# Side-chain replacements in a minibinder against a DUF2524 family protein

The binder covers a largely helical surface of a DUF2524 family protein from an unclassified Sporosarcina. Alanines, leucines, isoleucines and a methionine form a nonpolar strip there, bordered by charged and polar side chains. The 94-residue minibinder meets it with helix 3, helix 4 and the loop between them. All structures here are predicted, and every statement about binding is computed from their interfaces rather than measured.

Target sequence: MIDRIPDELEITKQQLALCKQQDCLLEKIEMKLHAMKKIAQYAAEHELTLEERTRQNKELEEHQSIIRGLEQEYGELLKQRRNDFPLQ

Starting design: MARRRRVSREEAERALEEFERILRAYGFSDEEIERMKRLVREKLSERGIVEFAERFRGSAEALRRLSEGSGLSPELARRVLILTFEDALVELAQ

The predicted pose of the binder on its target:
């Protein structure tokens, strides 16, 4: 039971925290996409050895896996914010 | 080394047609393609457009080969290509 009714400041703090969490997830996703872009740029500018190609393929697989996990977290955050009545 | 060769409007338009073909092959929508082409025309000279298209083609080809080896999803490949597009635009607009 809540002893006091939350005021507008407390609600605003909660909304800001959710926005910051969203920004953090999006920044992480963007960083991984930039890493994948640099891998492709390097491959466009150089002839890759078999070892380099294998390493880059593994890095791409890892970045893709991390992005998938981050997008799942983002979807969970949207569910937390989602209701039929917007609070923001 | 010869530098600053003039590039005709026809050469720039052919380069944009090649850019469009690459984007279609990756599954970009008509709306996305036209928006990206408009940005290229707005930001770059005709010479810059040709240089842009050449660099983009190289990166897109490299990404395609890597995607075959890594199983990169087409959706993520498009997102990587958008970053490649933005990066090349910023670099060549200066």
């Amino acid at each position: 039971m809540i002893d006091r009714i939350p005021d507008e400041l407390e609600i605003t703090k909660q909304q800001l925290a959710l926005c910051k969490q969203q920004d953090c997830l999006l920044e992480k996703i963007e960083m991984k996409l930039h890493a994948m872009k640099k891998i492709a740029q390097y491959a466009a500018e150089h002839e890759l050895t078999l070892e380099e190609r294998t390493r880059q393929n593994k890095e791409l697989e890892e970045h893709q896996s991390i992005i998938r996990g981050l997008e799942q977290e983002y979807g969970e955050l949207l569910k937390q914010r989602r209701n039929d009545f917007p609070l923001q | 080394m010869a530098r600053r060769r003039r590039v005709s409007r026809e050469e720039a338009e052919r380069a944009l047609e090649e850019f469009e073909r690459i984007l279609r092959a990756y599954g970009f929508s008509d709306e996305e393609i036209e928006r990206m082409k408009r940005l290229v025309r707005e930001k770059l000279s005709e010479r810059g457009i040709v240089e842009f298209a050449e660099r983009f083609r190289g990166s897109a080809e490299a990404l395609r080969r890597l995607s075959e080896g890594s199983g990169l999803s087409p959706e993520l490949a498009r997102r990587v290509l958008i970053l490649t597009f933005e990066d090349a635009l910023v670099e060549l607009a200066q």

Each trial makes one or more replacements in the binder and is compared with the running best, initially the starting design.

## Trial 1: G69Q, L72N, D87Q

G69Q, L72N and D87Q together make predicted binding far weaker, and the variant cannot be placed reliably. Beforehand, binder loop residue L72 rests against target M36 and Q64, while D87 in binder helix 4 forms a salt bridge with target K37 and a hydrogen bond with target Q41. Losing either the nonpolar side chain or the charge could matter. Binder G69 hardly meets the target.

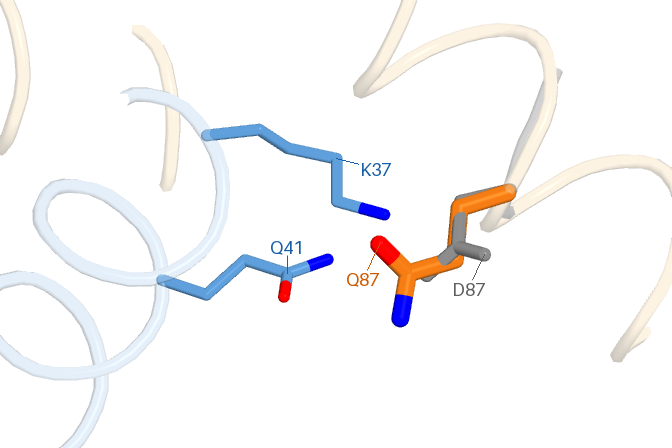
D87Q beside target K37 and Q41 on the earlier pose, with the old side chain gray, the new one orange and target residues blue. Each close-up shows one of several predicted models, with close polar atoms joined by dashes; the text follows the consensus of the predictions, so the two can differ.

## Trial 2: T84E

With T84E, predicted binding is far weaker. The threonine in helix 4 only grazes target K37. The glutamate lies against that lysine without forming a salt bridge, and binder L66 loses contact with target A40. An unpaired charge may be costly, but these small changes do not explain so large a drop.

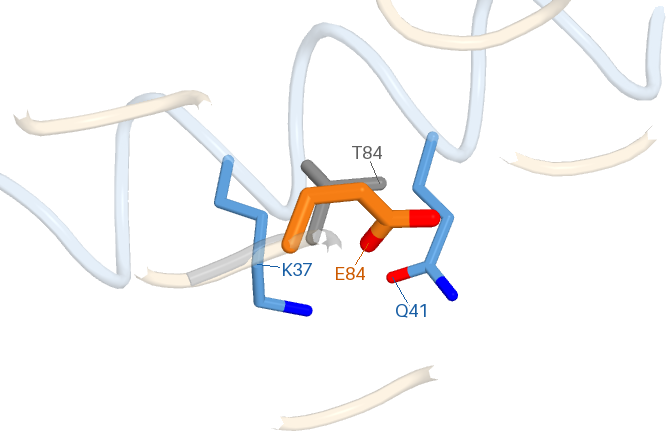
T84E with target K37 and Q41.

## Trial 3: A62K, L63M, R79A

Combining A62K, L63M and R79A gives much weaker predicted binding and no dependable pose. In the running best, binder A62 and L63 in helix 3 cover a patch formed by target A40, A43 and A44, and binder R79 pairs with target E71. Lysine may suit the alanine patch poorly, and alanine cannot keep the salt bridge, but the effects are not separable.

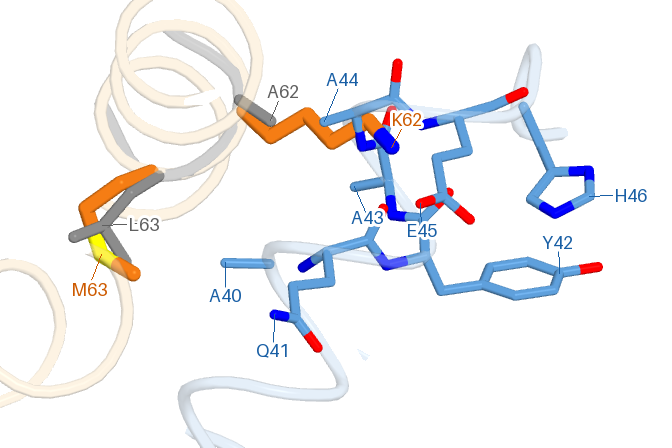
A62K and L63M on the earlier pose, near target A40, A43 and A44.

## Trial 4: G58E, A62R, L72F

Predicted binding is far weaker after G58E, A62R and L72F, and the binder's placement is uncertain. Binder G58 and A62, both near target A44, become large and charged, while an aromatic ring replaces the leucine against target M36. Crowding at either site is a plausible cause.

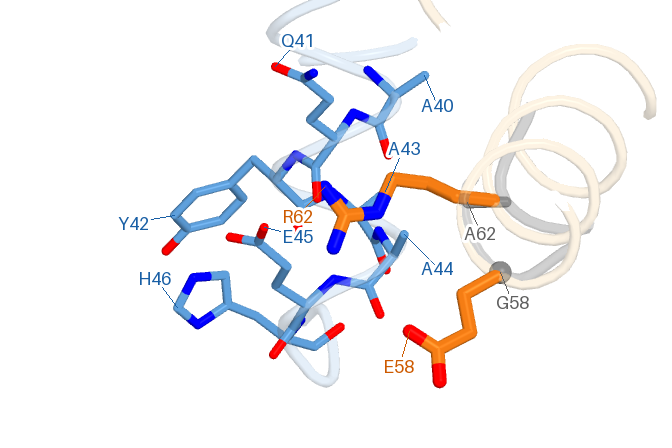
A62R and G58E on the earlier pose, facing target A43, A44 and their neighbours.

## Trial 5: R79V

R79V alone makes predicted binding much weaker, leaving no trustworthy model of the complex. The arginine in helix 4 lies along target L33 and forms a salt bridge with target E71. Valine is short and uncharged, so the result suggests that arginine's reach, its charge or both are important.

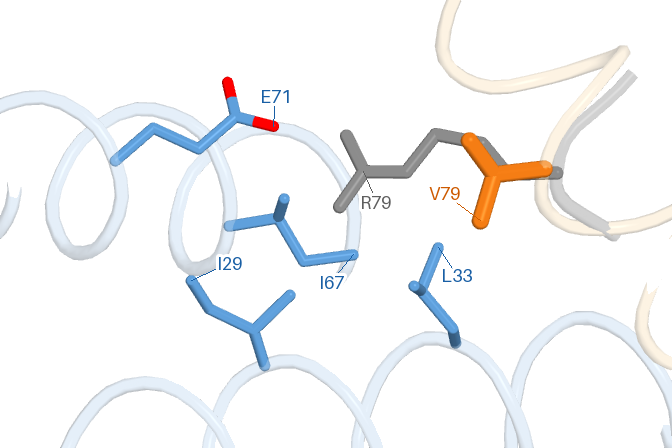
R79V with target I29, L33, I67 and E71.

## Trial 6: R79K, V80L, L83Y

The set R79K, V80L and L83Y yields far weaker predicted binding, with no settled pose. Originally, binder V80 fits against target M36 and K37, and binder L83 against target L33, H34 and K37. Enlarging both may push helix 4 away. Keeping a positive charge at binder position 79 is not enough in this combination.

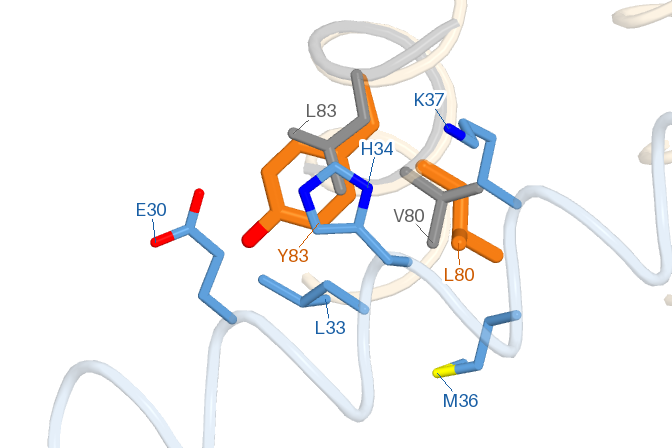
L83Y and V80L on the earlier pose, near target L33, H34, M36 and K37.

## Trial 7: A62R, V80R, L83G

A62R, V80R and L83G leave predicted binding far weaker and the new contacts undetermined. Arginines replace small side chains that face target A43 and A44 on one side and target M36 and K37 on the other. Their bulk, repulsion from target K37 and the loss of binder L83's packing could all contribute.

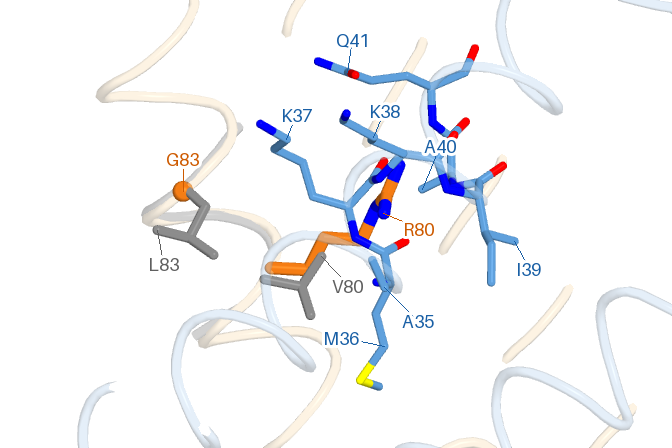
V80R and L83G on the earlier pose, near target M36, K37 and A40.

## Trial 8: A62W, V80F, D87L

With A62W, V80F and D87L, predicted binding is much weaker, and no reliable complex emerges. The aromatic rings probably need more room than the target's alanine patch and M36 allow, and leucine cannot pair with the charge of target K37. The starting design remains the running best.

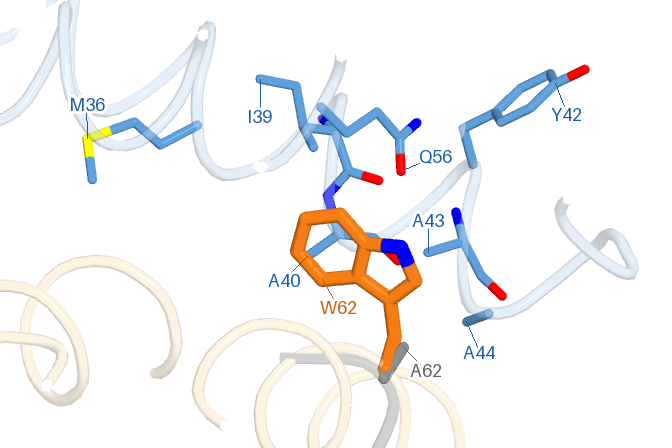
A62W on the earlier pose, near target I39, A40, A43 and A44.

## Trial 9: S59F, S70P, L72I

S59F, S70P and L72I make predicted binding stronger. In helix 3, the serine only skims the target, whereas the phenylalanine lies against target K37, A40 and Q41. In the loop, the proline contacts target E61 in place of N57 and L60, and the isoleucine reaches target L60 while retaining M36 and Q64. Binder L83 loses contact with target K37.

Added nonpolar burial is a likely reason for the gain, though no single replacement can be credited. All three are carried forward.

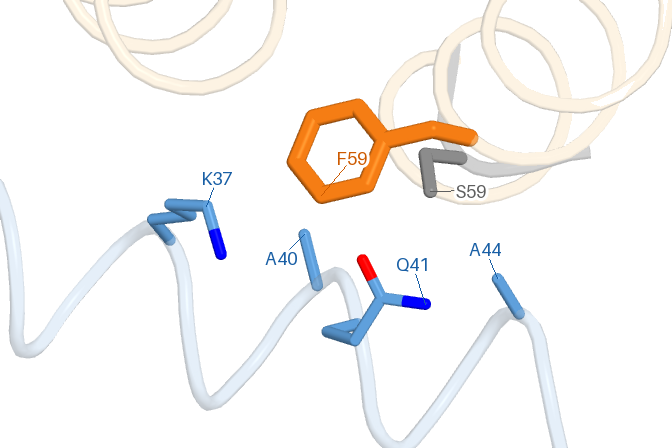
S59F with target K37, A40, Q41 and A44.

## Trial 10: T84E

On the new running best, T84E gives stronger predicted binding and is kept. Where the threonine scarcely reaches target K37, the glutamate now both rests against it and forms a salt bridge. Binder L83 regains its contact with that lysine, although binder R55 brings a like charge close.

The same replacement is strongly unfavorable in trial 2, where no bridge forms. The intervening replacements may shift the interface enough for the charges to pair.

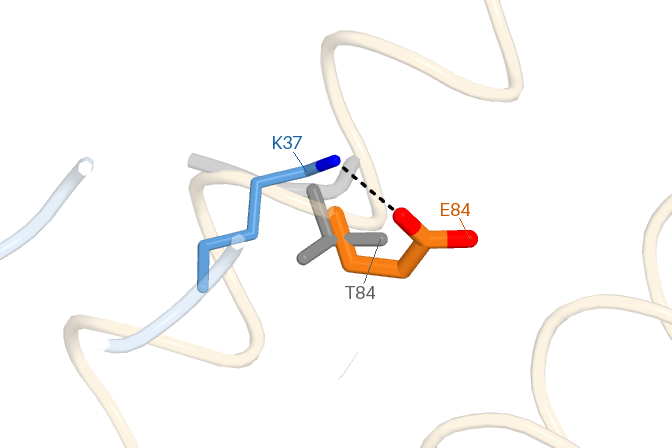
T84E with target K37.

## Trial 11: F59I, E68L, G69Y

Predicted binding is essentially unchanged by F59I, E68L and G69Y, which are not kept. The isoleucine retains target A40 and Q41 but misses K37, and binder L83 and D87 also stop packing against that lysine. In the loop, the leucine gains contact with target N57, and the tyrosine brushes target E61. Gains and losses may cancel.

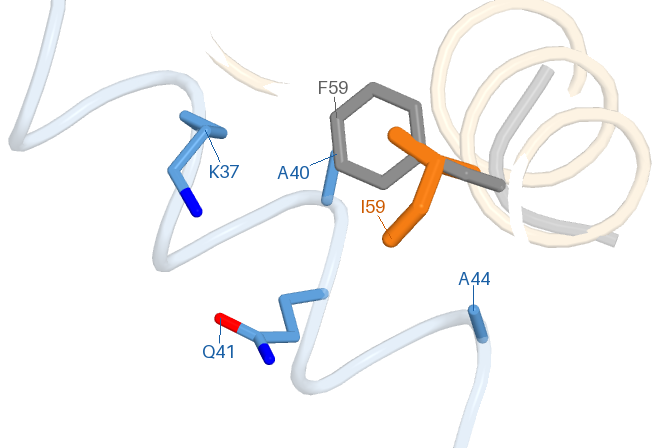
F59I with target K37, A40, Q41 and A44.

## Trial 12: A62L

A62L on its own makes predicted binding far weaker, and the binder has no well-defined position. The alanine's methyl group sits directly against target A43 and A44. Leucine is also nonpolar, so size is the likely problem where the helices approach so closely.

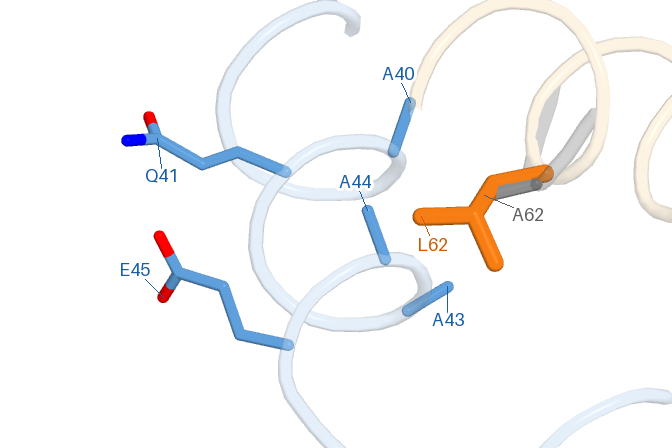
A62L on the earlier pose, near target A40, A43 and A44.

## Trial 13: F59L, L66F, L83E

F59L, L66F and L83E produce much weaker predicted binding. Binder L59 no longer reaches target K37. Binder F66, in helix 3, gains target Q56 but loses target A40, R53 and the backbone hydrogen bond to target N57. Binder E83 gains hydrogen bonds to target H34 but gives up target L33.

Binder S73 also loses its hydrogen bond to target Q64, and binder E84 and D87 no longer pack against target K37. Such scattered losses suggest a poorer fit across the interface.

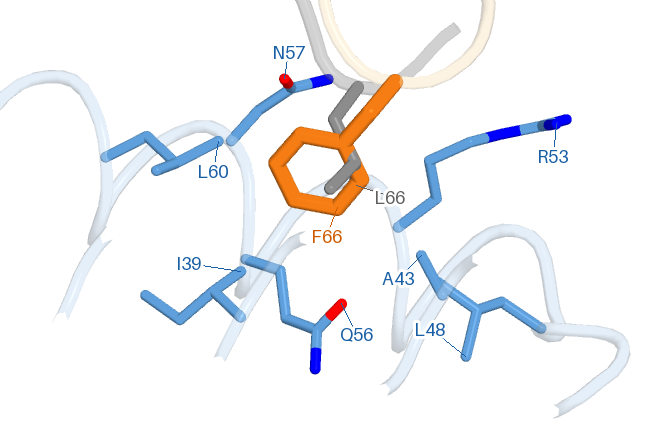
L66F with target I39, A43, Q56, N57 and L60.

## Trial 14: I72L, E84R, D87S

After I72L, E84R and D87S, predicted binding is far weaker and the pose is unreliable. Binder E84 and D87 both form salt bridges with target K37 in the running best. Removing them and placing a positive charge nearby is a likely cause, although the return to leucine in the loop may contribute.

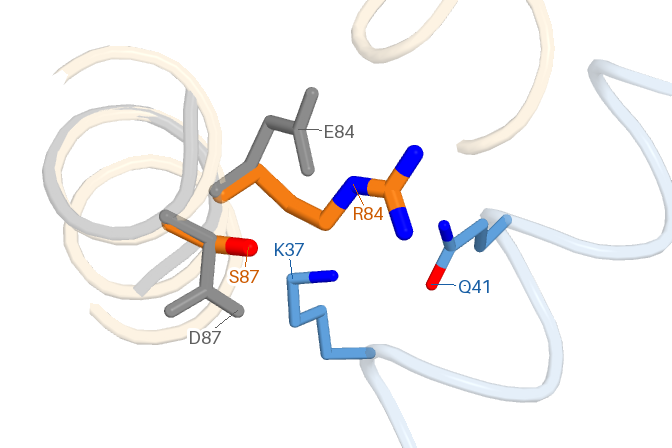
E84R and D87S on the earlier pose, beside target K37 and Q41.

## Trial 15: A62I

A62I leads to far weaker predicted binding, without a credible arrangement of the chains. Isoleucine branches next to the backbone and probably cannot fit against target A43 and A44 as alanine does. This agrees with every other enlargement tried at this position.

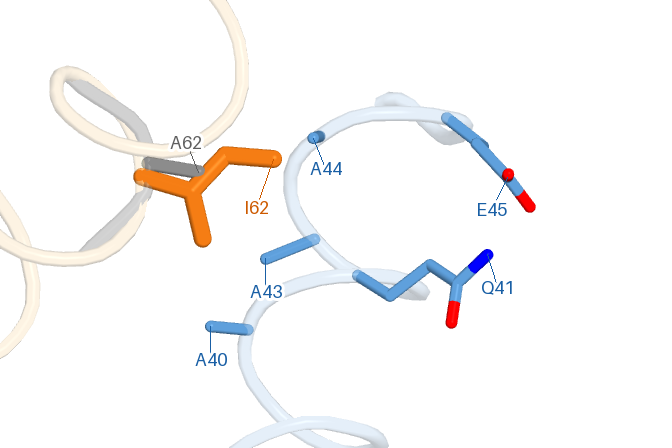
A62I on the earlier pose, near target A40, A43 and A44.

## Trial 16: S45G, R65W, I82R

With S45G, R65W and I82R, predicted binding is stronger, and the variant becomes the running best. Binder R65 in helix 3 holds a positive charge near target R53. The tryptophan instead lies against target L48 and R53, with a backbone hydrogen bond to the latter. Binder E68 gains a backbone hydrogen bond to target R53, binder L76 reaches target M36, and binder E75 is no longer near the like charge of target E71.

Binder positions 45 and 82 make no lasting target contact before or after. Exchanging repulsion for packing at position 65 is therefore a plausible explanation, but the trial does not isolate it.

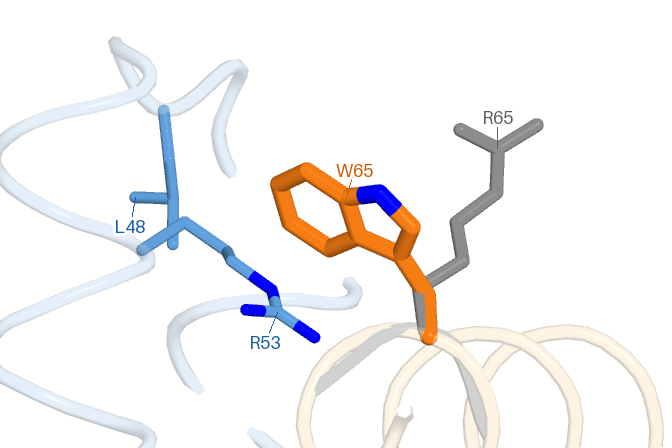
R65W with target L48 and R53.

## Trial 17: F59Y, L66V, I72F

F59Y, L66V and I72F make predicted binding weaker and are not kept. The tyrosine preserves the ring's contacts and adds a hydrogen bond to the backbone of target K37. The valine keeps target N57 and L60 but loses I39, A40, A43 and R53, and binder F72 loses target L60. Binder E68 gains a backbone hydrogen bond to target N57, while binder E84 loses packing against target K37. The lost packing appears to outweigh the new hydrogen bonds.

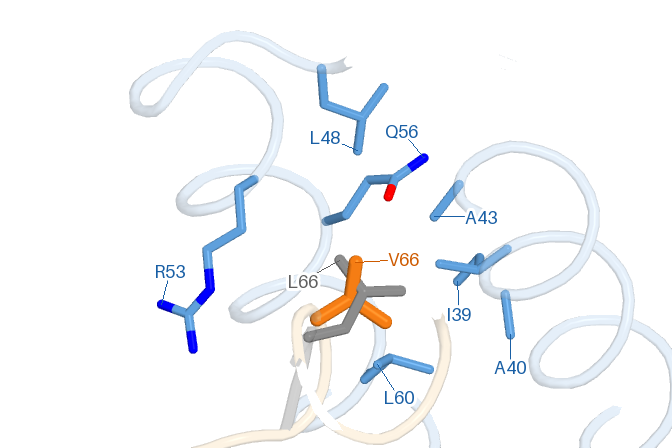
L66V with target I39, A40, A43, R53 and L60.

## The final design

The overall best is the design from trial 16, carrying S45G, S59F, R65W, S70P, L72I, I82R and T84E. Its predicted binding is far stronger than that of the starting design, and its interface is modelled with confidence.

Final sequence: MARRRRVSREEAERALEEFERILRAYGFSDEEIERMKRLVREKLGERGIVEFAERFRGFAEALRWLSEGPGISPELARRVLRLEFEDALVELAQ

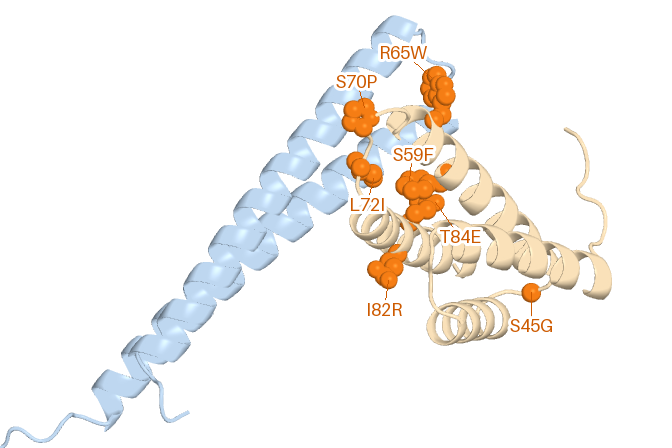
The whole final complex, with the target pale blue, the binder pale orange and side chains that differ from the start as orange spheres.

## What this target wants from a binder

On binder helix 3, the predictions favor a small residue surrounded by larger nonpolar ones. Alanine at position 62 fits against target A43 and A44, and leucine at 66 spans target I39, A40 and L60. Aromatic rings at 59 and 65 cover target K37, A40 and Q41 and target L48 and R53, respectively, though neither is tested alone. In the binder loop, the favored design has isoleucine at 72 against target M36 and L60, flanked by backbone hydrogen bonds to target Q64.

On binder helix 4, the predictions favor aliphatic side chains at 76, 80 and 83 over target L33, M36 and K37, with arginine at 79 reaching target E71. Acidic residues at 84 and 87 suit target K37, although glutamate at 84 helps only in the setting where it forms the salt bridge.

The clearest things to avoid are enlarging binder A62 and giving up binder R79. Combined replacements also argue, less directly, against extra bulk at 80, resizing the leucine at 66, removing the acids around target K37 and trading nonpolar packing for hydrogen bonds.